Side-chain swaps in a minibinder against DNA polymerase III subunit chi

The target is DNA polymerase III subunit chi from Alphaproteobacteria.

Target sequence: MTDISFYHLIKRSLEHVLPKLLEKTLEAGGRAVIFASSEERVKEIDDLLWTYNPNSWLPHGTSKDGFTAEQPVWITCENDNANDASYLFLIDGIRLEQINGYKRIFDLFDGHDENAVIDARTRWTFYKEKGVQPTYWQEDENGKWAKAQ

Starting binder sequence: SLMEEINKVIQEAAEKGLTREELEKRLDEIKGLPPYYANIVIFLVFIIPPPVRAAMAFDKDGRLIIILTDEKGNAYVARNTKELQDILEEIRRQ

This is the structural model for those sequences.
Amino acid sequence: MTDISFYHLIKRSLEHVLPKLLEKTLEAGGRAVIFASSEERVKEIDDLLWTYNPNSWLPHGTSKDGFTAEQPVWITCENDNANDASYLFLIDGIRLEQINGYKRIFDLFDGHDENAVIDARTRWTFYKEKGVQPTYWQEDENGKWAKAQ
Amino acid sequence: SLMEEINKVIQEAAEKGLTREELEKRLDEIKGLPPYYANIVIFLVFIIPPPVRAAMAFDKDGRLIIILTDEKGNAYVARNTKELQDILEEIRRQ
Repeated sequence: MTDISFYHLIKRSLEHVLPKLLEKTLEAGGRAVIFASSEERVKEIDDLLWTYNPNSWLPHGTSKDGFTAEQPVWITCENDNANDASYLFLIDGIRLEQINGYKRIFDLFDGHDENAVIDARTRWTFYKEKGVQPTYWQEDENGKWAKAQ
Repeated sequence: SLMEEINKVIQEAAEKGLTREELEKRLDEIKGLPPYYANIVIFLVFIIPPPVRAAMAFDKDGRLIIILTDEKGNAYVARNTKELQDILEEIRRQ
């Protein structure tokens, strides 16, 4: 059964949170795919993952790198699970009709953007109507992820 | 040691042209291999172009490094994924 978690980003930005979640995914032996809204966003995320931590080893690739099936982290704007990932990361407000086949789905949205929050609630409702019960996470006052719903 | 076992698998994969599935099976035989390191090995085997060779090691502070050797015998040390990318680009320009 697919687990969907919504991350309401307030204290930490996407650029801080996403690489950390990917590290935890790889530490657990998982493989990840990231759906981004455009080729420009794919490039921005790719650049981020190359540079966010000088002591980090976070192997990843995009269509420009090839070896798709061998990439433990894949970044794409074509909304396809080309690297056979079990962990899906949705950014940029992307909503998917076909969520089957993933162990976990992470929906990361900017909590400072009122339109992004409203759009996230519509995606949450959509998944509930499909019979999935998503979990909603917010940072508490100590910066730890707490289940809000 | 764990690094000796890892580097034997990296060498074998390069010499025999292991598929990803074959490589994963060999890595599963390494007792106590953290899944994080297995993911790095898979990346190295398939991303680093022959005849460049790769080896994993720890520096004096216990941090993971990757040692690359090109066909001329020059050695390079990558301390993170950015440095690895930069080194591979430099080798391609030669």

All structures are computed rather than measured, and each change in binding reflects how a prediction rates that variant's interface.

Step 1 swaps the binder's tyrosine 36 to serine and glutamine 85 to leucine. Tyr36, in helix 3, lies against target Leu26, Glu27 and Trp57 and hydrogen-bonds to the Trp57 backbone; Gln85, in helix 4, touches target Trp50. Predicted affinity is essentially unchanged, so the starting design remains the template, the best design so far. Ser36 keeps only the Glu27 contact, and Leu85 still meets Trp50. The contacts do not explain why losing the ring is tolerated.

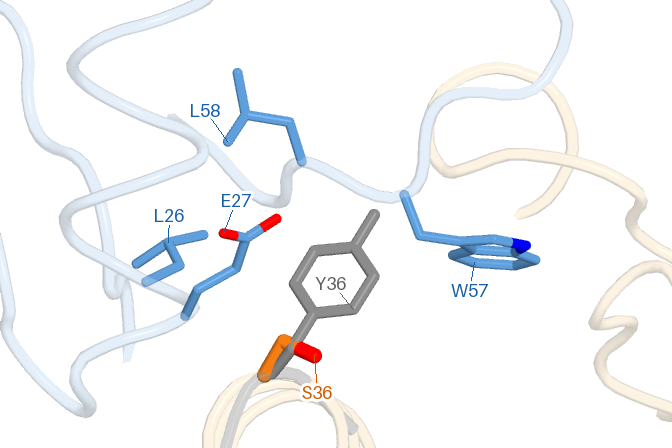
Tyrosine 36 to serine, with the old side chain gray, the new one orange, and target Leu26, Glu27, Trp57 and Leu58 blue. Only one of the repeated predictions is pictured each time, with dashes for its possible hydrogen bonds; some don't hold up in repeat predictions, and the text doesn't count them.

Step 2 changes arginine 63 to glutamine and isoleucine 65 to valine in binder strand 2, where they graze target Asn55 and Trp57, respectively. The variant ranks lower and is dropped. It cannot be placed reliably on the target, and such marginal contacts offer little explanation.

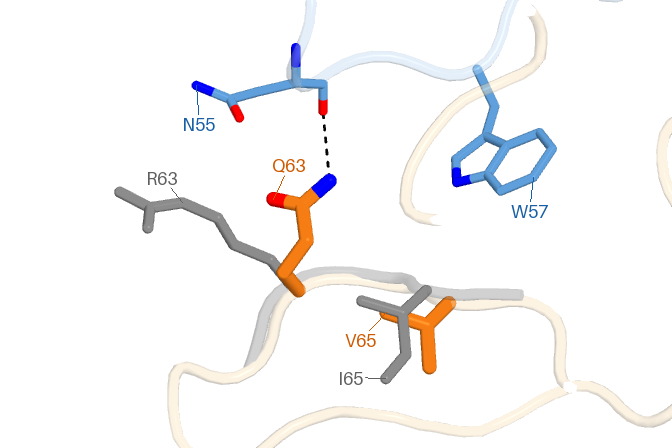
Arginine 63 to glutamine and isoleucine 65 to valine, near target Asn55 and Trp57.

Step 3 swaps phenylalanine 43 to tyrosine and glutamine 85 to arginine. Binder Phe43, in helix 3, rests on target Pro59, and Gln85 on target Trp50. The result is a better predicted binder and becomes the template. Tyr43 reaches target Pro72 as well as Pro59, while Arg85 stays against Trp50. Aromatic rings pair well with proline, and arginine can stack its charged end on tryptophan, so either swap could be responsible.

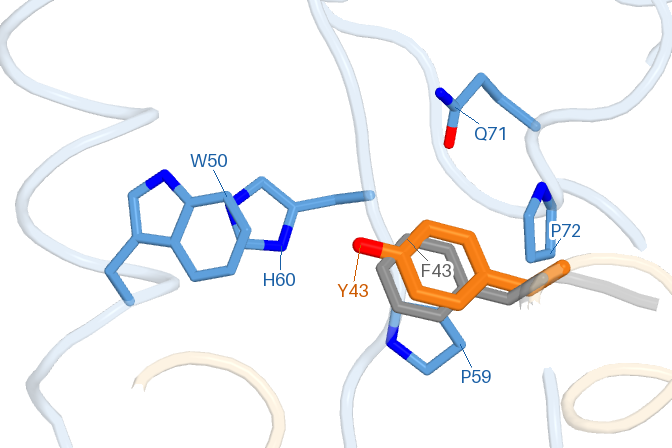
Phenylalanine 43 to tyrosine, with target Pro59, Gln71 and Pro72.

In step 4, leucine 64 goes to arginine and asparagine 80 to valine. Binder Leu64, in strand 2, meets target Trp57 through both packing and a backbone hydrogen bond; the loop residue Asn80 touches target Pro54 and bonds to its backbone. Predicted affinity decreases sharply, and the template stands. No dependable binding pose emerges. Arginine probably brings charge into a nonpolar contact, and valine has no side-chain hydrogen bond to offer.

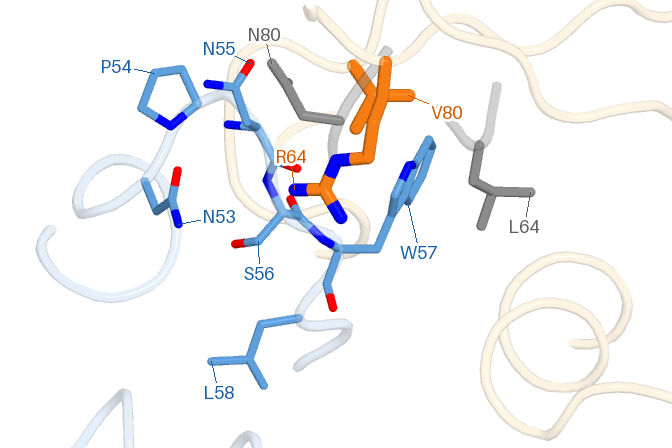
Leucine 64 to arginine and asparagine 80 to valine, overlaid on the template's pose beside target Pro54 and Trp57.

Step 5 changes isoleucine 66 to valine in strand 2 and arginine 85 to phenylalanine. The old side chains contact target Trp57 and Trp50, respectively. The predicted effect is negative, and neither swap is kept. Both new residues retain their partners, but binder Tyr43 loses target Pro72. Valine may fill the space beside Trp57 less completely, or phenylalanine may suit Trp50 less well.

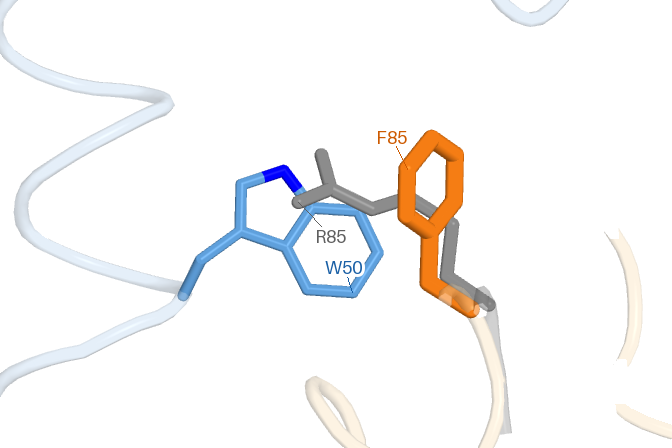
Arginine 85 to phenylalanine, beside target Trp50.

Step 6 returns tyrosine 43 to phenylalanine and swaps phenylalanine 46 to leucine. On binder helix 3, Tyr43 covers target Pro59 and Pro72, and Phe46 leans on target Glu70. This poorer predicted binder is set aside. Its placement is uncertain, but the loss of the hydroxyl at 43, the flat ring at 46, or both may loosen the helix's fit.

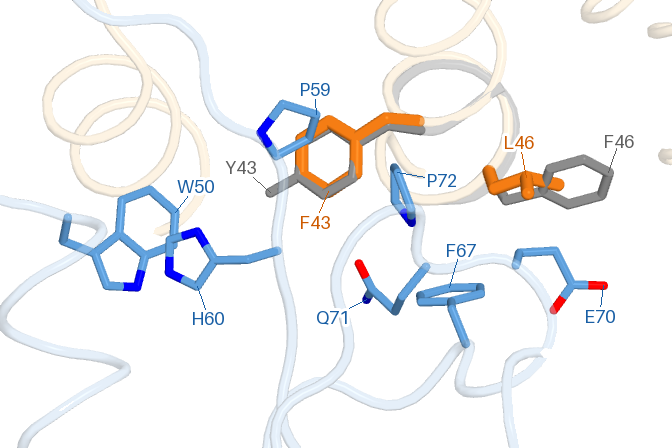
Tyrosine 43 to phenylalanine and phenylalanine 46 to leucine, with target Pro59, Phe67, Glu70 and Pro72.

Step 7 takes phenylalanine 46 to valine and isoleucine 47 to leucine, binder neighbours that touch target Glu70 and Phe67, respectively. The pair ranks lower and is not retained. Val46 contacts both target residues, but Leu47 finds no stable partner and binder Tyr43 parts from target Pro72. The altered shapes may shift how helix 3 sits.

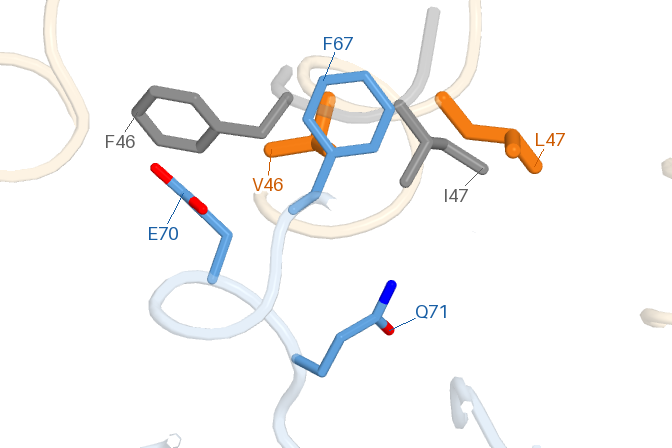
Phenylalanine 46 to valine and isoleucine 47 to leucine, near target Phe67, Glu70 and Gln71.

Step 8 swaps phenylalanine 46 to glutamine, at the contact with target Glu70, and arginine 85 to phenylalanine, at the contact with target Trp50. Predicted affinity decreases, leaving the template in place. The modelled complex is too uncertain to assign contacts. Losing the ring at 46 would fit steps 6 and 7, although Phe85 also appears in step 5 and could share the cost.

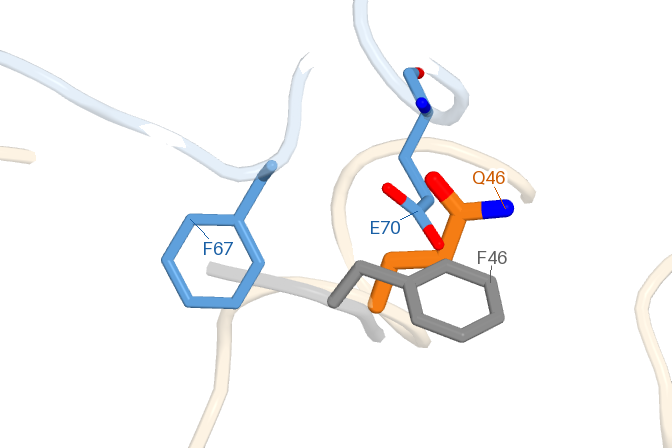
Phenylalanine 46 to glutamine, with target Phe67 and Glu70.

Step 9 changes tyrosine 43 to arginine and arginine 85 to lysine. The binder's tyrosine spans target Pro59 and Pro72, and its arginine lies on target Trp50. The variant is a much poorer predicted binder and is discarded. It has no well-defined pose. A flexible, charged chain is probably a weak substitute for a ring against prolines, and lysine lacks arginine's flat stacking group.

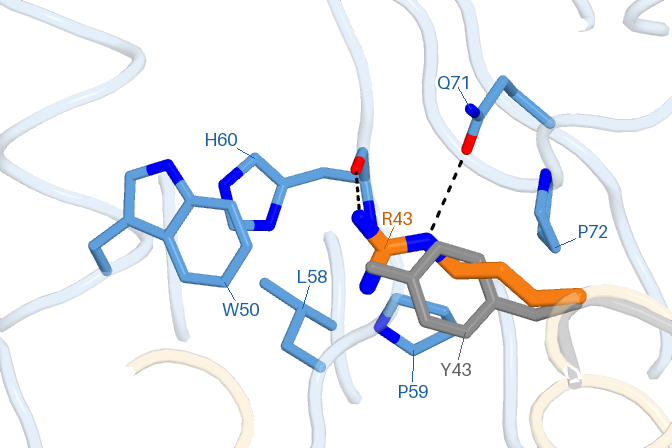
Tyrosine 43 to arginine, with target Pro59, His60 and Pro72.

In step 10, leucine 64 becomes methionine and leucine 84, in helix 4, becomes glutamate. Both binder leucines press against target Trp57. The design ranks lower than the template, which is kept. Both replacements still touch Trp57 and the backbone bond at 64 survives, but Trp57 gains packing with binder Ala78 and loses it with binder Tyr36. A carboxylate beside the indole ring, or methionine's different shape, may disturb this nonpolar cluster.

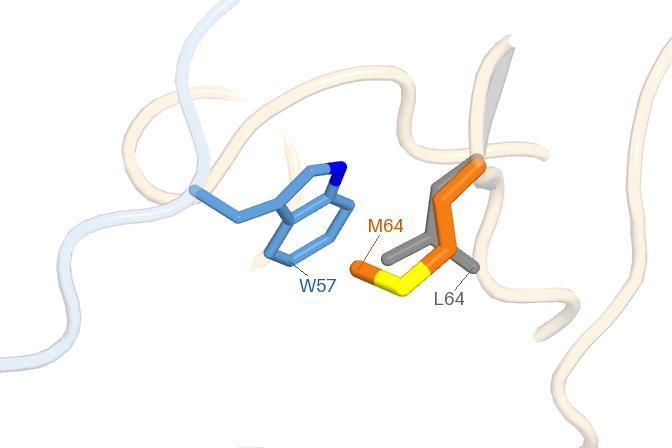
Leucine 64 to methionine, against target Trp57.

Step 11 swaps threonine 81 to serine and arginine 85 to methionine in binder helix 4. Thr81 contacts target Trp50, Trp57, Leu58 and Pro59, and Arg85 shares Trp50. The predicted effect is neutral, and the template is unchanged. Both new residues touch Trp50, and Ser81 hydrogen-bonds to the Leu58 backbone, perhaps offsetting its reduced packing. Binder Ala78 gains Trp57, while binder Tyr43 loses target Pro72, so that loss does not always bring a lower rank.

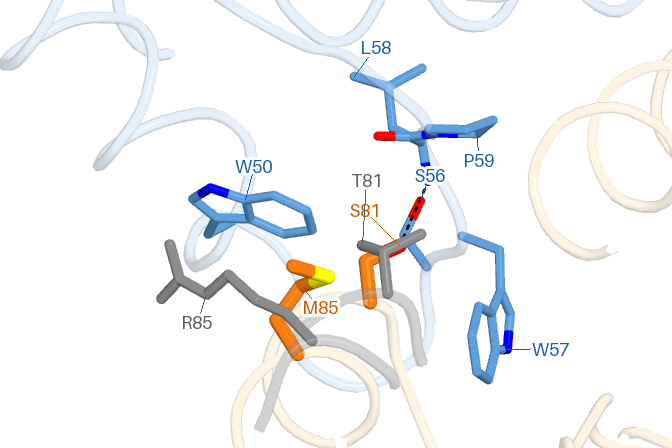
Threonine 81 to serine and arginine 85 to methionine, with target Trp50, Trp57 and Leu58.

Step 12 changes isoleucine 42 to alanine and lysine 82 to alanine. Binder Ile42, in helix 3, only brushes target Glu70, while Lys82, in helix 4, lies along target Trp50 and Thr51. Predicted affinity decreases greatly, and both swaps are rejected. No reliable arrangement of the complex is found. The trimming may remove useful packing at 82 or weaken the binder's own fold at 42.

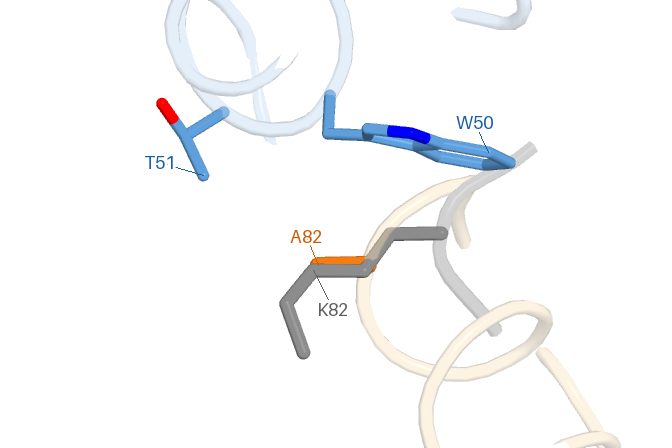
Lysine 82 to alanine, beside target Trp50 and Thr51.

Step 13 swaps asparagine 39 to histidine and isoleucine 47 to threonine in binder helix 3. Asn39 hydrogen-bonds to the backbone of target Gly30 and touches target Pro72; Ile47 meets target Phe67. The variant ranks far higher and becomes the template. His39 keeps the asparagine's contacts, adds packing with target Leu26 and Gly29, and bonds to the Gly29 backbone. Thr47 only skims target Phe67 and Gln71. Elsewhere, binder Arg20 gains packing with target Arg31 and Glu70, and binder Tyr36 with target Glu23. Histidine is the likelier cause, since its polar ring can both cover and bond to the backbone exposed at glycines, but neither swap is tested alone.

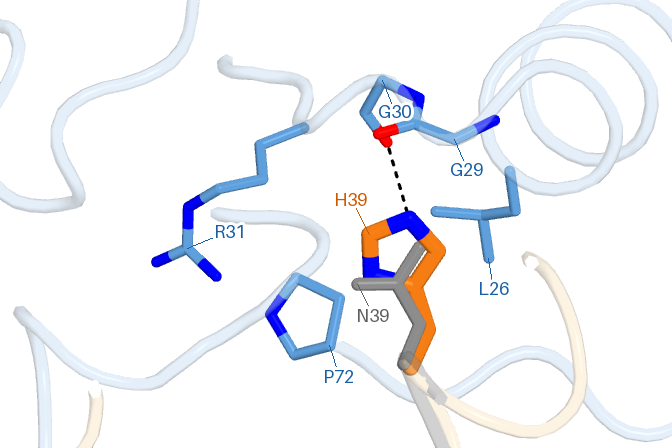
Asparagine 39 to histidine, with target Leu26, Gly29, Gly30 and Pro72.

Step 14 takes glutamate 24 to lysine and leucine 64 to phenylalanine. Binder Glu24, in helix 2, just reaches target Arg31, and Leu64 adjoins target Trp57. The predicted effect is strongly negative, so the template stays. Phe64 preserves the packing and backbone bond, but Lys24 has no lasting contact, and binder Arg20 loses its packing with Arg31 and its salt bridge to target Asp84. Repulsion between lysine and Arg31 is plausible, as is crowding at Trp57.

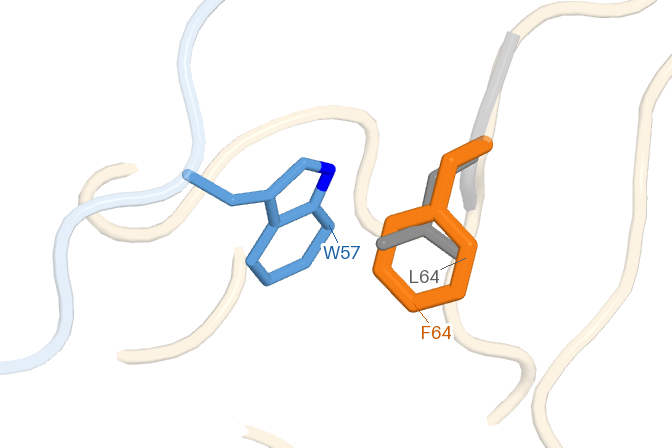
Leucine 64 to phenylalanine, against target Trp57.

Step 15 changes phenylalanine 46 to tyrosine and lysine 82 to leucine. In this template, Phe46 touches target Phe67 and Glu70, and Lys82 touches target Thr51. The variant ranks about level and is not adopted. Tyr46 holds the same partners, while Leu82 contacts target Trp50 instead. Keeping a ring at 46 and some bulk at 82 may be sufficient.

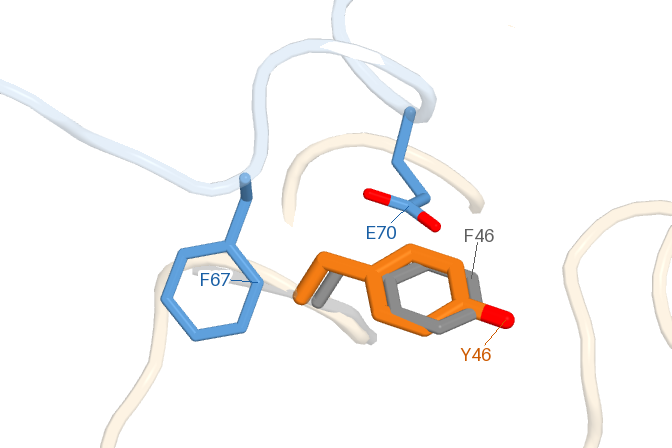
Phenylalanine 46 to tyrosine, with target Phe67 and Glu70.

Step 16 swaps arginine 20 to tryptophan and leucine 64 to glutamate. Binder Arg20, in helix 2, lies against target Glu70 and the like-charged Arg31, bonds to the backbone of target Ala69 and pairs with target Asp84; Leu64 flanks target Trp57. A far poorer predicted binder results and is dropped. Its position on the target is unresolved. Tryptophan cannot form the salt bridge and glutamate puts charge beside Trp57, so both may contribute.

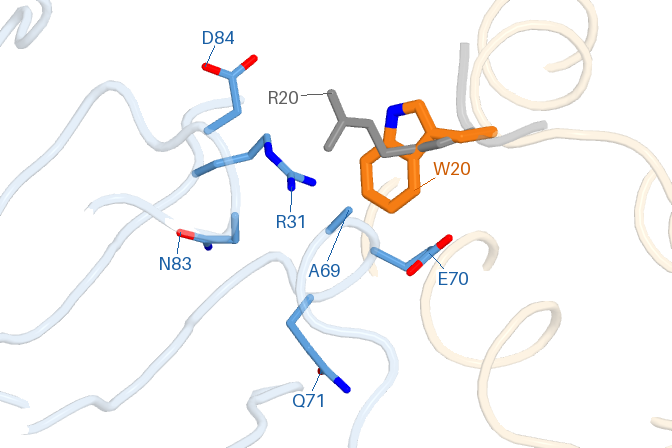
Arginine 20 to tryptophan, with target Arg31, Ala69, Glu70 and Asp84.

Step 17 changes alanine 78 to methionine and lysine 82 to tyrosine. Binder Ala78, in strand 3, makes glancing contact with target Trp57, and Lys82 rests on target Thr51. Predicted affinity decreases steeply, and the template is retained. Met78 now presses on Trp57 and Tyr82 on target Trp50, but binder Arg20 loses its packing with target Arg31 and its bridge to Asp84, and binder Tyr36 loses target Glu23. The larger side chains may tilt the binder, disrupting distant contacts.

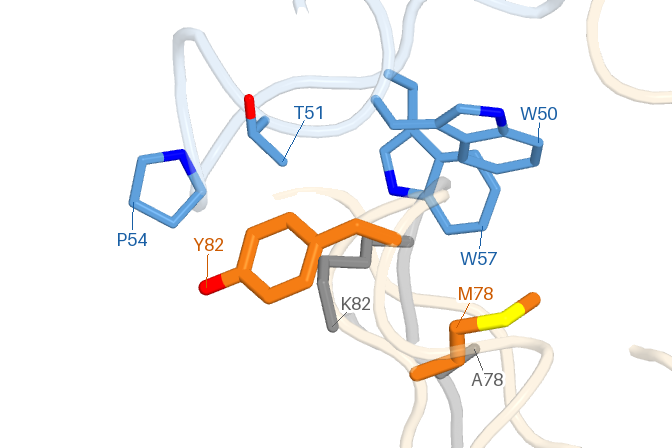
Alanine 78 to methionine and lysine 82 to tyrosine, with target Trp50, Thr51 and Trp57.

The best design overall is the template from step 13, which carries Tyr43 and Arg85 from step 3 along with His39 and Thr47. It ranks far higher than the start, and its interface is predicted with confidence.

Final binder sequence: SLMEEINKVIQEAAEKGLTREELEKRLDEIKGLPPYYAHIVIYLVFTIPPPVRAAMAFDKDGRLIIILTDEKGNAYVARNTKELRDILEEIRRQ

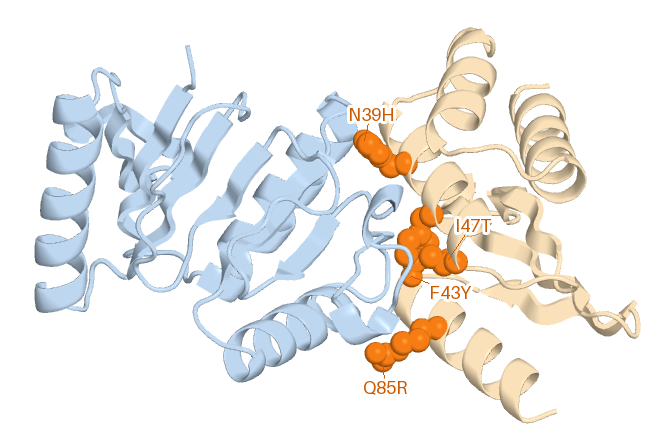
The final complex, with the target pale blue, the binder pale orange, and side chains that differ from the start as orange spheres.

Because the swaps come in pairs, preferences at single positions are inferences. The predictions favor an uncharged, closely fitted pocket around target Trp57, built from binder Tyr36, Ile40, Leu64, Ile66, Thr81 and Leu84, with a small residue at 78. Serine appears tolerated at 36 or 81, whereas every variant replacing Leu64 ranks lower. Along binder helix 3, they favor histidine at 39 against target Gly29 and Gly30, accompanied by threonine at 47, tyrosine at 43 over target Pro59 and Pro72, and an aromatic ring at 46 beside target Phe67 and Glu70.

Around this core, the favored binder keeps Arg20 paired with target Asp84, Asn80 bonded to target Pro54, and lysine or leucine at 82. Arginine at 85 covers target Trp50, though methionine seems acceptable. The predictions argue against charge at binder positions 64 and 84, extra bulk at 64 and 78, positive charge at 24, loss of the rings at 43 and 46, and trimming 42 and 82 together to alanine.